# Fitting a minibinder to bacterial dihydrofolate reductase

How do you grip a surface that is both oily and charged? This site on bacterial dihydrofolate reductase spans helices and loops where leucines and aromatic rings lie among lysines and acidic side chains. A binder has to cover the nonpolar parts without cutting charges off from water and leaving them unpaired.

We start with a 77-residue minibinder that meets the site with strands and loops. Each mutant is made from, and compared with, the best design so far: the incumbent. All structures and binding effects here are computed, not measured in a laboratory.

Target sequence: MKISIIVAMSNNSVIGFKNGLPWYLSEDLKNFKKTTLNHTVIMGRKTFDSIGKPLKDRKNIVITRNTSLRISGVVVVNSLSEAISMVKIPNEIFIIGGEQIYKSALPLATNLYITRVDGDFDGDAFFPHYDQNEWKEVGREDLISEKKIKFSFLKYERK

Starting binder: EEVVLFENEELRVTLRDGKVFAKLDGEDLLPEKPPKYDEKTNIVEVDFVSKDGTKKAPAAVDLDDFLWRINYRYVEQ

Co-folded model of the target and the binder:
């Protein structure tokens, strides 16, 4: 089973600022949809509240300690391990955030899908530190957006 | 009808009948040019601008999932 993290981050590892992103990159929105469509997505409650509804054509799992919570179209669990246990093998699951969920998922992840936005930005949420020696780059696409933002789609597999 | 995609003290972004609207600091922003629609992804992109042209806010909205990207502090290079 592939346990994949998908994330967009700056050179200084910013993944959020004031409940949004400090950059505009519509190519990342399109890439996210294409990559996750028809897969299971796992997220924290804060990320789900920001989205506001289940993602269409994906199995949505939300992690929260409030297990009495009921959300139409969403499976609610109390841990990342419970979320993973609900997925049949072989399959690919996507961890889509936020910061605390990424921190818990990183030791278990087998794949990283990273959109690297070229630049340093102010942020209040950050992707956790990870050891680059544990990861093999298996894909790289260096791009410039219509708005002239340099960015890359990077793919890593755990060695 | 009208779906509120995002709202804070500065910015309100809504979706109505497949069209995206944005209000920044109480001012309705206007499309600088016709919105771009990607039929394959069902994503619409709008280059919002204030009436006096001093504020720009490029935006993208996924019409299936209501995911969005907007930068209302955008500075064009």
């Amino acid at each position: 089973m592939k346990i994949s993290i998908i994330v967009a981050m700056s050179n200084n590892s910013v993944i959020g600022f004031k409940n949004g992103l400090p950059w505009y990159l519509s190519e990342d929105l399109k890439n996210f949809k294409k990559t996750t469509l028809n897969h299971t997505v796992i997220m924290g409650r804060k990320t789900f509240d920001s989205i506001g509804k289940p993602l269409k054509d994906r199995k949505n799992i939300v992690i929260t300690r409030n297990t009495s919570l009921r959300i139409s179209g969403v499976v609610v669990v109390n841990s990342l391990s419970e979320a993973i246990s609900m997925v049949k093998i072989p399959n690919e699951i996507f961890i889509i955030g936020g910061e605390q969920i990424y921190k818990s998922a990183l030791p278990l992840a087998t794949n990283l899908y990273i959109t690297r936005v070229d630049g340093d930005f102010d942020g209040d949420a950050f992707f956790p530190h990870y050891d680059q020696n544990e990861w093999k780059e298996v894909g790289r696409e260096d791009l410039i957006s219509e708005k002239k933002i340099k960015f890359s789609f990077l793919k890593y597999e755990r060695k | 009808e009208e779906v509120v995609l995002f709202e804070n003290e500065e910015l309100r972004v809504t979706l109505r009948d497949g069209k995206v609207f944005a209000k920044l600091d109480g001012e309705d922003l206007l499309p600088e040019k016709p919105p771009k629609y990607d039929e394959k992804t069902n994503i619409v992109e709008v280059d919002f601008v204030s009436k006096d042209g001093t504020k720009k806010a490029p935006a993208a909205v996924d019409l299936d999932d209501f995911l969005w990207r907007i930068n209302y502090r955008y500075v064009e290079q």

## 1. Ala60→Phe

Ala60→Phe is predicted to impair binding severely. The binder's alanine sits on a strand, its methyl group against target Tyr24 and Ser26. The mutant cannot be placed reliably on the target, which suggests there is no room for a ring here.

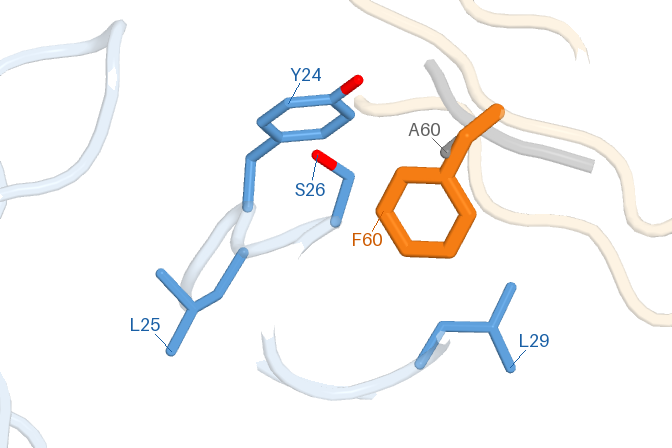
Ala60→Phe, with the old side chain in gray, the new one in orange, and target Tyr24, Leu25, Ser26 and Leu29 in blue. The close-ups each come from a single predicted structure, whose polar contacts are dashed; the text goes by what most predictions agree on, which may be fewer bonds.

## 2. Asp62→Glu

The Asp62→Glu mutant comes out far behind in the prediction. The strand aspartate lies against target Lys33 and forms a salt bridge with it, while glutamate yields no trustworthy model of the complex. The charge is the same, so the extra methylene is the likely problem.

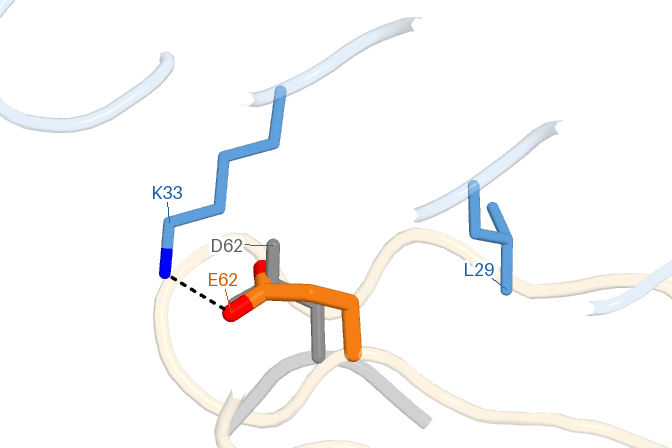
Asp62→Glu beside target Leu29 and Lys33.

## 3. Ala59→Val

Ala59→Val is predicted to improve binding and becomes the incumbent. Alanine makes a backbone hydrogen bond to target Tyr24, which valine only grazes. Elsewhere, binder Trp68 gains contact with target Gly20. Branched valine suits strands, so the benefit may come from how it shapes the binder's sheet.

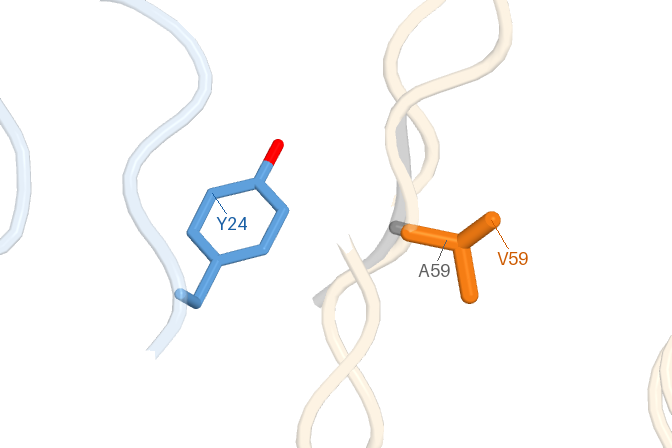
Ala59→Val near target Tyr24.

## 4. Asp64→Tyr

With Asp64→Tyr, the design is predicted to bind worse. The loop aspartate forms salt bridges with target Lys33 and Lys56 and a backbone hydrogen bond to target Lys53. Tyrosine instead touches and hydrogen-bonds to target Lys56 and Asp57. These contacts apparently cannot replace a negative charge among lysines.

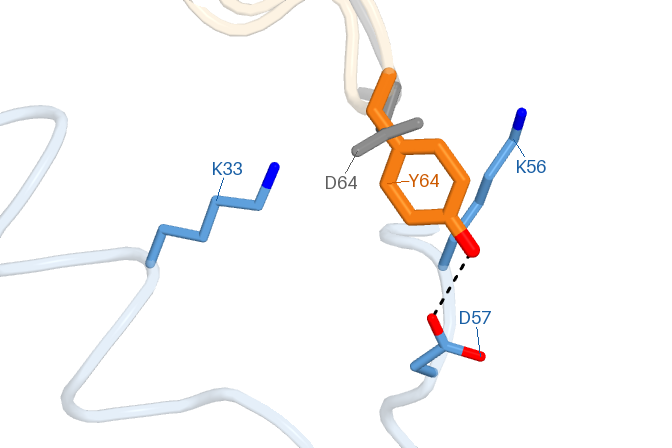
Asp64→Tyr with target Lys33, Lys56 and Asp57.

## 5. Pro58→Gln

Pro58→Gln is predicted to boost binding greatly, and it joins Val59 in the incumbent. Both proline and glutamine rest against target Tyr24. Binder Asn71 gains a hydrogen bond to the backbone of target Leu21, but binder Asp64 and Arg69 let go of target Lys56 and Leu21, respectively, and binder Lys33 nears the like-charged target Lys147.

This mixed exchange hardly explains so large a gain. Proline restricts the backbone and lacks an amide hydrogen, so replacing it may allow a more regular strand.

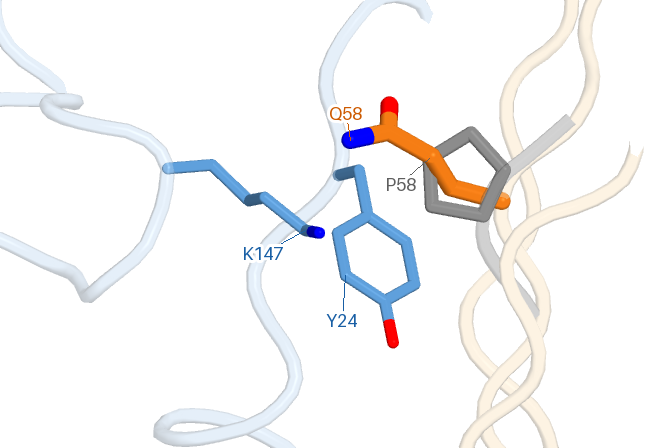
Pro58→Gln alongside target Tyr24 and Lys147.

## 6. Arg69→Lys

Arg69→Lys is predicted to diminish binding. Lysine keeps this strand position's salt bridge with target Asp28 and its contacts with target Tyr24, Leu25 and Leu29, but binder Leu67 parts from that same Leu29. Arginine's longer reach and flat tip may support the surrounding packing better.

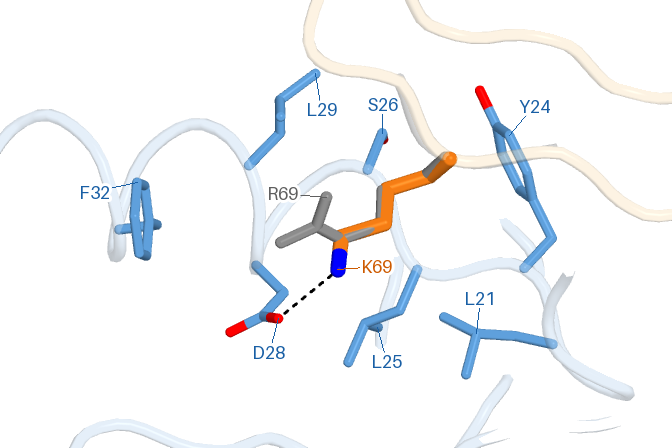
Arg69→Lys among target residues including Tyr24, Leu25, Asp28 and Leu29.

## 7. Thr41→Ser

Thr41→Ser leaves predicted binding essentially unchanged, and the incumbent stays. This loop position hydrogen-bonds to target Lys33 through the backbone, which does not require threonine's methyl group. Binder Asp38 loses its salt bridge with target Lys30 at no evident cost.

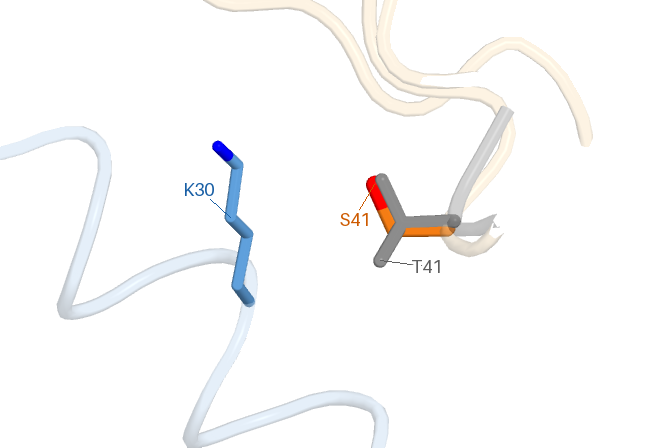
Thr41→Ser next to target Lys30.

## 8. Val61→Met

The Val61→Met edit is predicted to destabilize the complex. Either residue only skims target Leu29, so the contacts offer no explanation. Flexible methionine may support the binder's strand less well than valine.

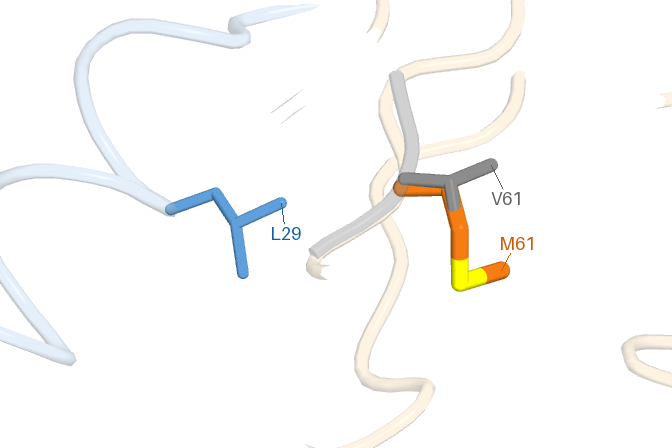
Val61→Met near target Leu29.

## 9. Phe66→Asp

Phe66→Asp comes out about level in the prediction and is not kept. The strand phenylalanine leans on target Lys53, and aspartate preserves that contact while adding a salt bridge. The new attraction may only just repay the cost of drawing the charges away from water.

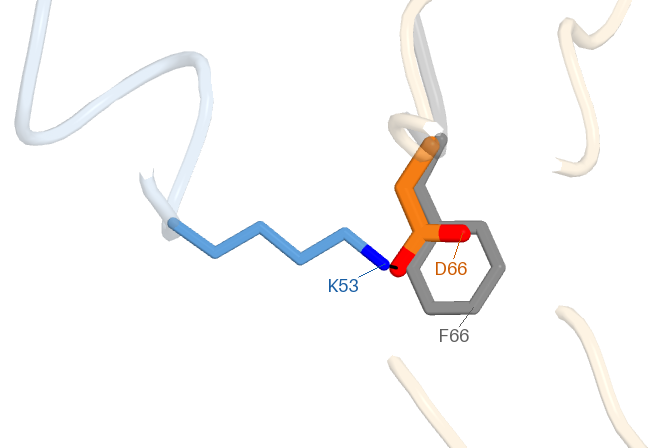
Phe66→Asp beside target Lys53.

## 10. Phe66→Gly

Phe66→Gly comes out ahead in the prediction and is carried forward with Gln58 and Val59. Contact with target Lys53 almost disappears. Binder Val59 gains a backbone hydrogen bond to target Tyr24, while binder Asp64 trades its backbone bond to target Lys53 for contact with target Lys56. Binder Arg69 loses touch with target Leu25.

Since aspartate makes no real difference here, removing the ring seems insufficient. Glycine's backbone freedom may help the adjoining loop and strand settle.

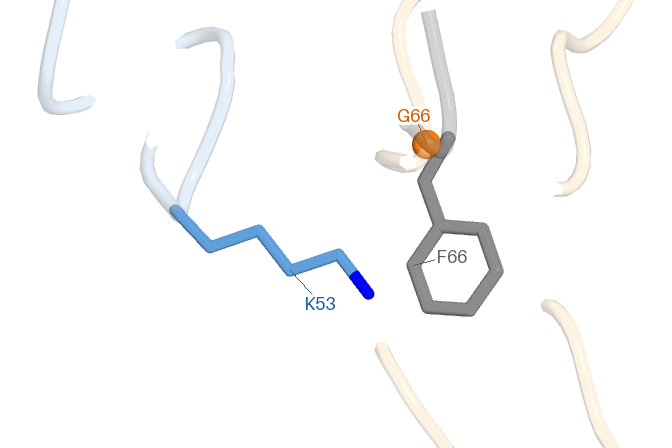
Phe66→Gly beside target Lys53.

## 11. Trp68→Phe

The Trp68→Phe mutant is predicted to bind worse. Tryptophan reaches from its strand to target Gly20, whereas phenylalanine loses that contact and merely brushes target Leu29. The backbone bond between binder Val59 and target Tyr24 also goes. Glycine leaves backbone exposed for a broad ring to cover, and the smaller ring probably falls short.

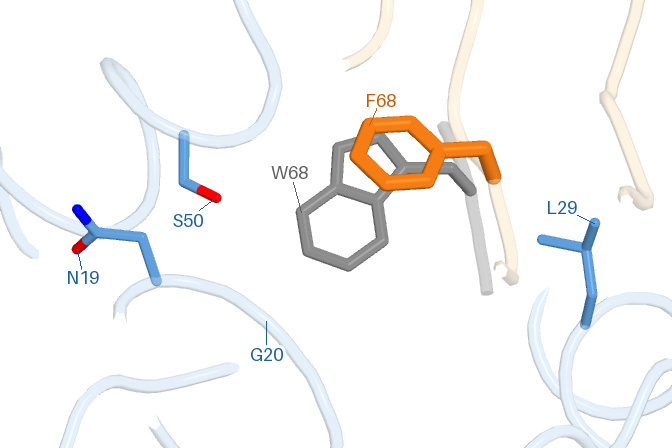
Trp68→Phe with target Asn19, Gly20, Leu29 and Ser50.

## 12. Trp68→Leu

Trp68→Leu is predicted to impair binding. Leucine also misses target Gly20, and hydrogen bonds vanish between binder Val59 and target Tyr24 and between binder Asn71 and target Leu21. Neither an aromatic nor an aliphatic substitute matches tryptophan, pointing to its size and shape.

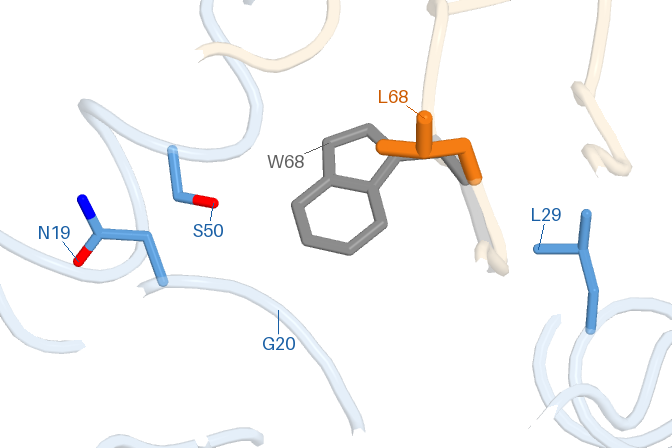
Trp68→Leu with target Asn19, Gly20, Leu29 and Ser50.

## 13. Ala60→Tyr

Ala60→Tyr is predicted to destabilize the complex drastically. Alanine's fit against target Tyr24 and Ser26 gives way to an uncertain binding arrangement. As with phenylalanine, bulk is the likely cause, and a hydroxyl offers no rescue.

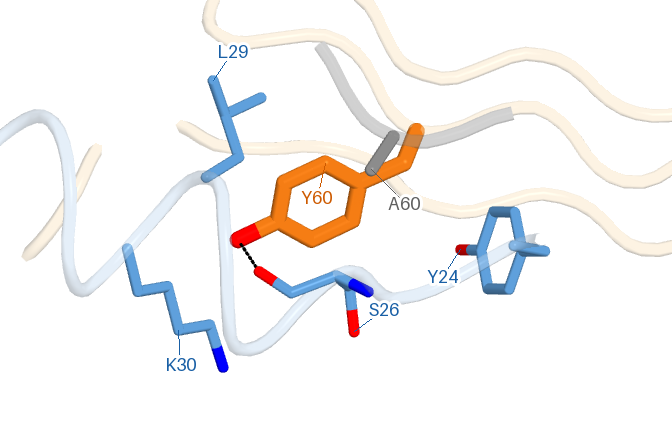
Ala60→Tyr amid target Tyr24, Ser26, Leu29 and Lys30.

## 14. Asp65→Thr

Asp65→Thr comes out behind in the prediction. The loop aspartate forms a salt bridge with target Arg58 and hydrogen-bonds to the backbone of target Lys56. Threonine touches target Leu55 and Lys56 but makes neither polar link, which probably explains the drop. Binder Asp62 gains contact with target Leu29, while binder Val59 loses its bond to target Tyr24.

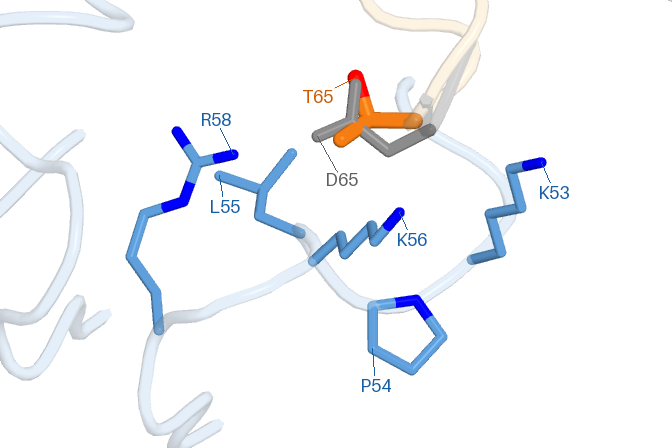
Asp65→Thr near target Leu55, Lys56 and Arg58.

## 15. Asn42→Leu

Asn42→Leu is predicted to diminish binding. The strand asparagine scarcely meets target Lys33, and leucine finds no lasting partner. The effect looks indirect: binder Val59 and Asp65 lose their hydrogen bonds to target Tyr24 and Lys56, respectively, although binder Arg69 regains contact with target Leu25.

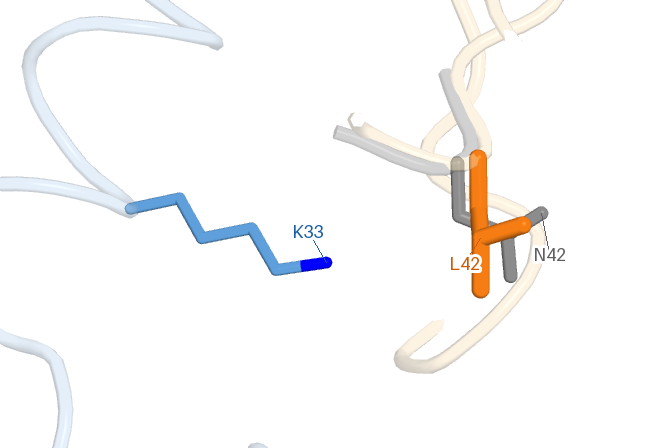
Asn42→Leu near target Lys33.

## 16. Asn71→His

With Asn71→His, predicted binding holds about steady, so asparagine stays. From its strand, asparagine hydrogen-bonds to the backbone of target Leu21 and Pro22 and lies against target Trp23 and Tyr24. Histidine gives up the Leu21 bond but adds packing against Pro22, apparently an even trade.

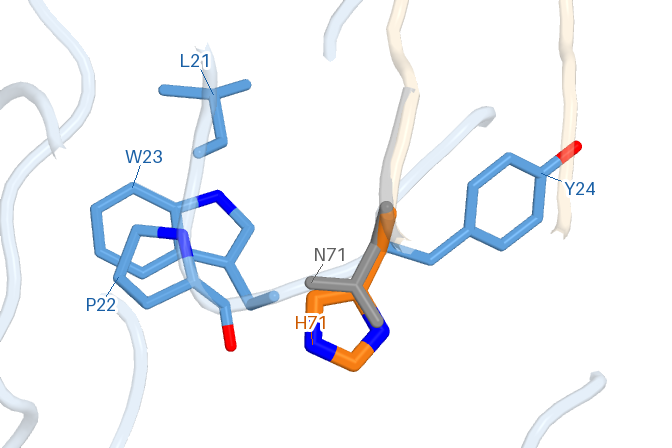
Asn71→His along target Leu21, Pro22, Trp23 and Tyr24.

## 17. Ile43→Trp

The Ile43→Trp mutant is predicted to bind far worse. The strand isoleucine nestles against target Leu29 and Lys30, and tryptophan extends to target Ser26 as well. Binder Glu45 loses its packing against that serine, and binder Thr41 and Val59 lose backbone bonds to target Lys33 and Tyr24, respectively. Although binder Arg69 gains packing against target Asp28, the large ring seems to wedge its neighbors away.

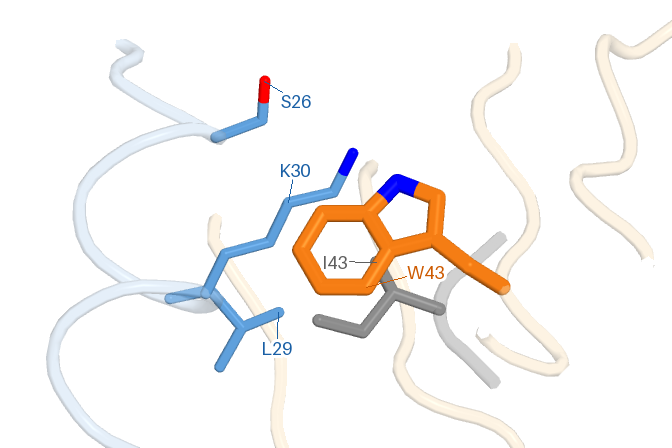
Ile43→Trp with target Ser26, Leu29 and Lys30.

## 18. Gln58→Lys

Gln58→Lys roughly ties with the incumbent in the prediction and is not adopted. Lysine keeps the contact with target Tyr24 and also reaches the like-charged target Lys147, while binder Val59 loses its backbone bond to Tyr24. The tie suggests that the earlier gain here owes more to removing proline than to glutamine's amide.

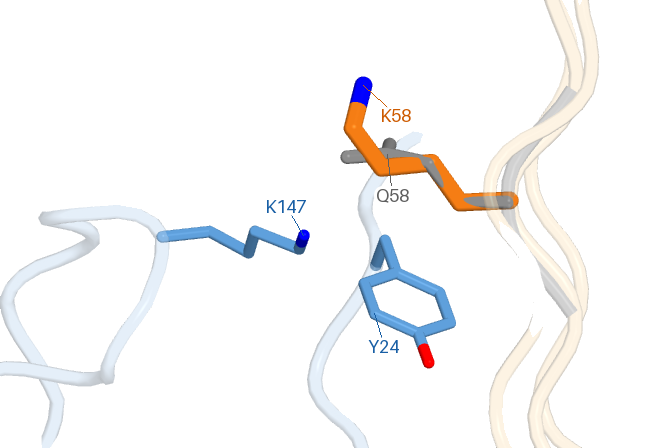
Gln58→Lys alongside target Tyr24 and Lys147.

## What this target wants from a binder

The best design carries Pro58→Gln/Ala59→Val/Phe66→Gly and is predicted to bind far better than the start.

Final binder: EEVVLFENEELRVTLRDGKVFAKLDGEDLLPEKPPKYDEKTNIVEVDFVSKDGTKKAQVAVDLDDGLWRINYRYVEQ

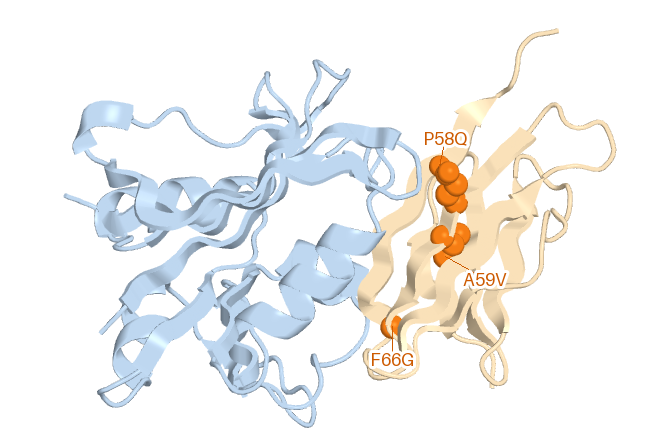
The final complex, with the target in pale blue, the binder in pale orange and the side chains that differ from the start as orange spheres.

The predictions favor a closely fitted nonpolar center. On the binder, that means small Ala60 against target Tyr24 and Ser26, medium-sized Ile43 against target Leu29 and Lys30, and broad Trp68 over target Gly20. Binder Leu67, never edited, covers target Leu29, Phe32, Ile51 and Leu55.

Around that center, they favor complementary charges of suitable length: binder Asp62 and Asp64 for target Lys33, binder Asp65 for target Arg58, and binder Arg69 for target Asp28. At binder position 71, either asparagine or histidine can hydrogen-bond to the target's loop backbone.

The predicted gains appear to come from the binder's own backbone shape, with glutamine or lysine instead of proline at 58, valine at 59 and glycine at 66. The predictions argue against large rings at 43 or 60, smaller residues at 68, and removing the charge at 64 or 65. They also discourage some mild-looking edits, including like-charge swaps at 62 and 69 and longer hydrophobic side chains at 42 and 61, even though those last positions hardly meet the target.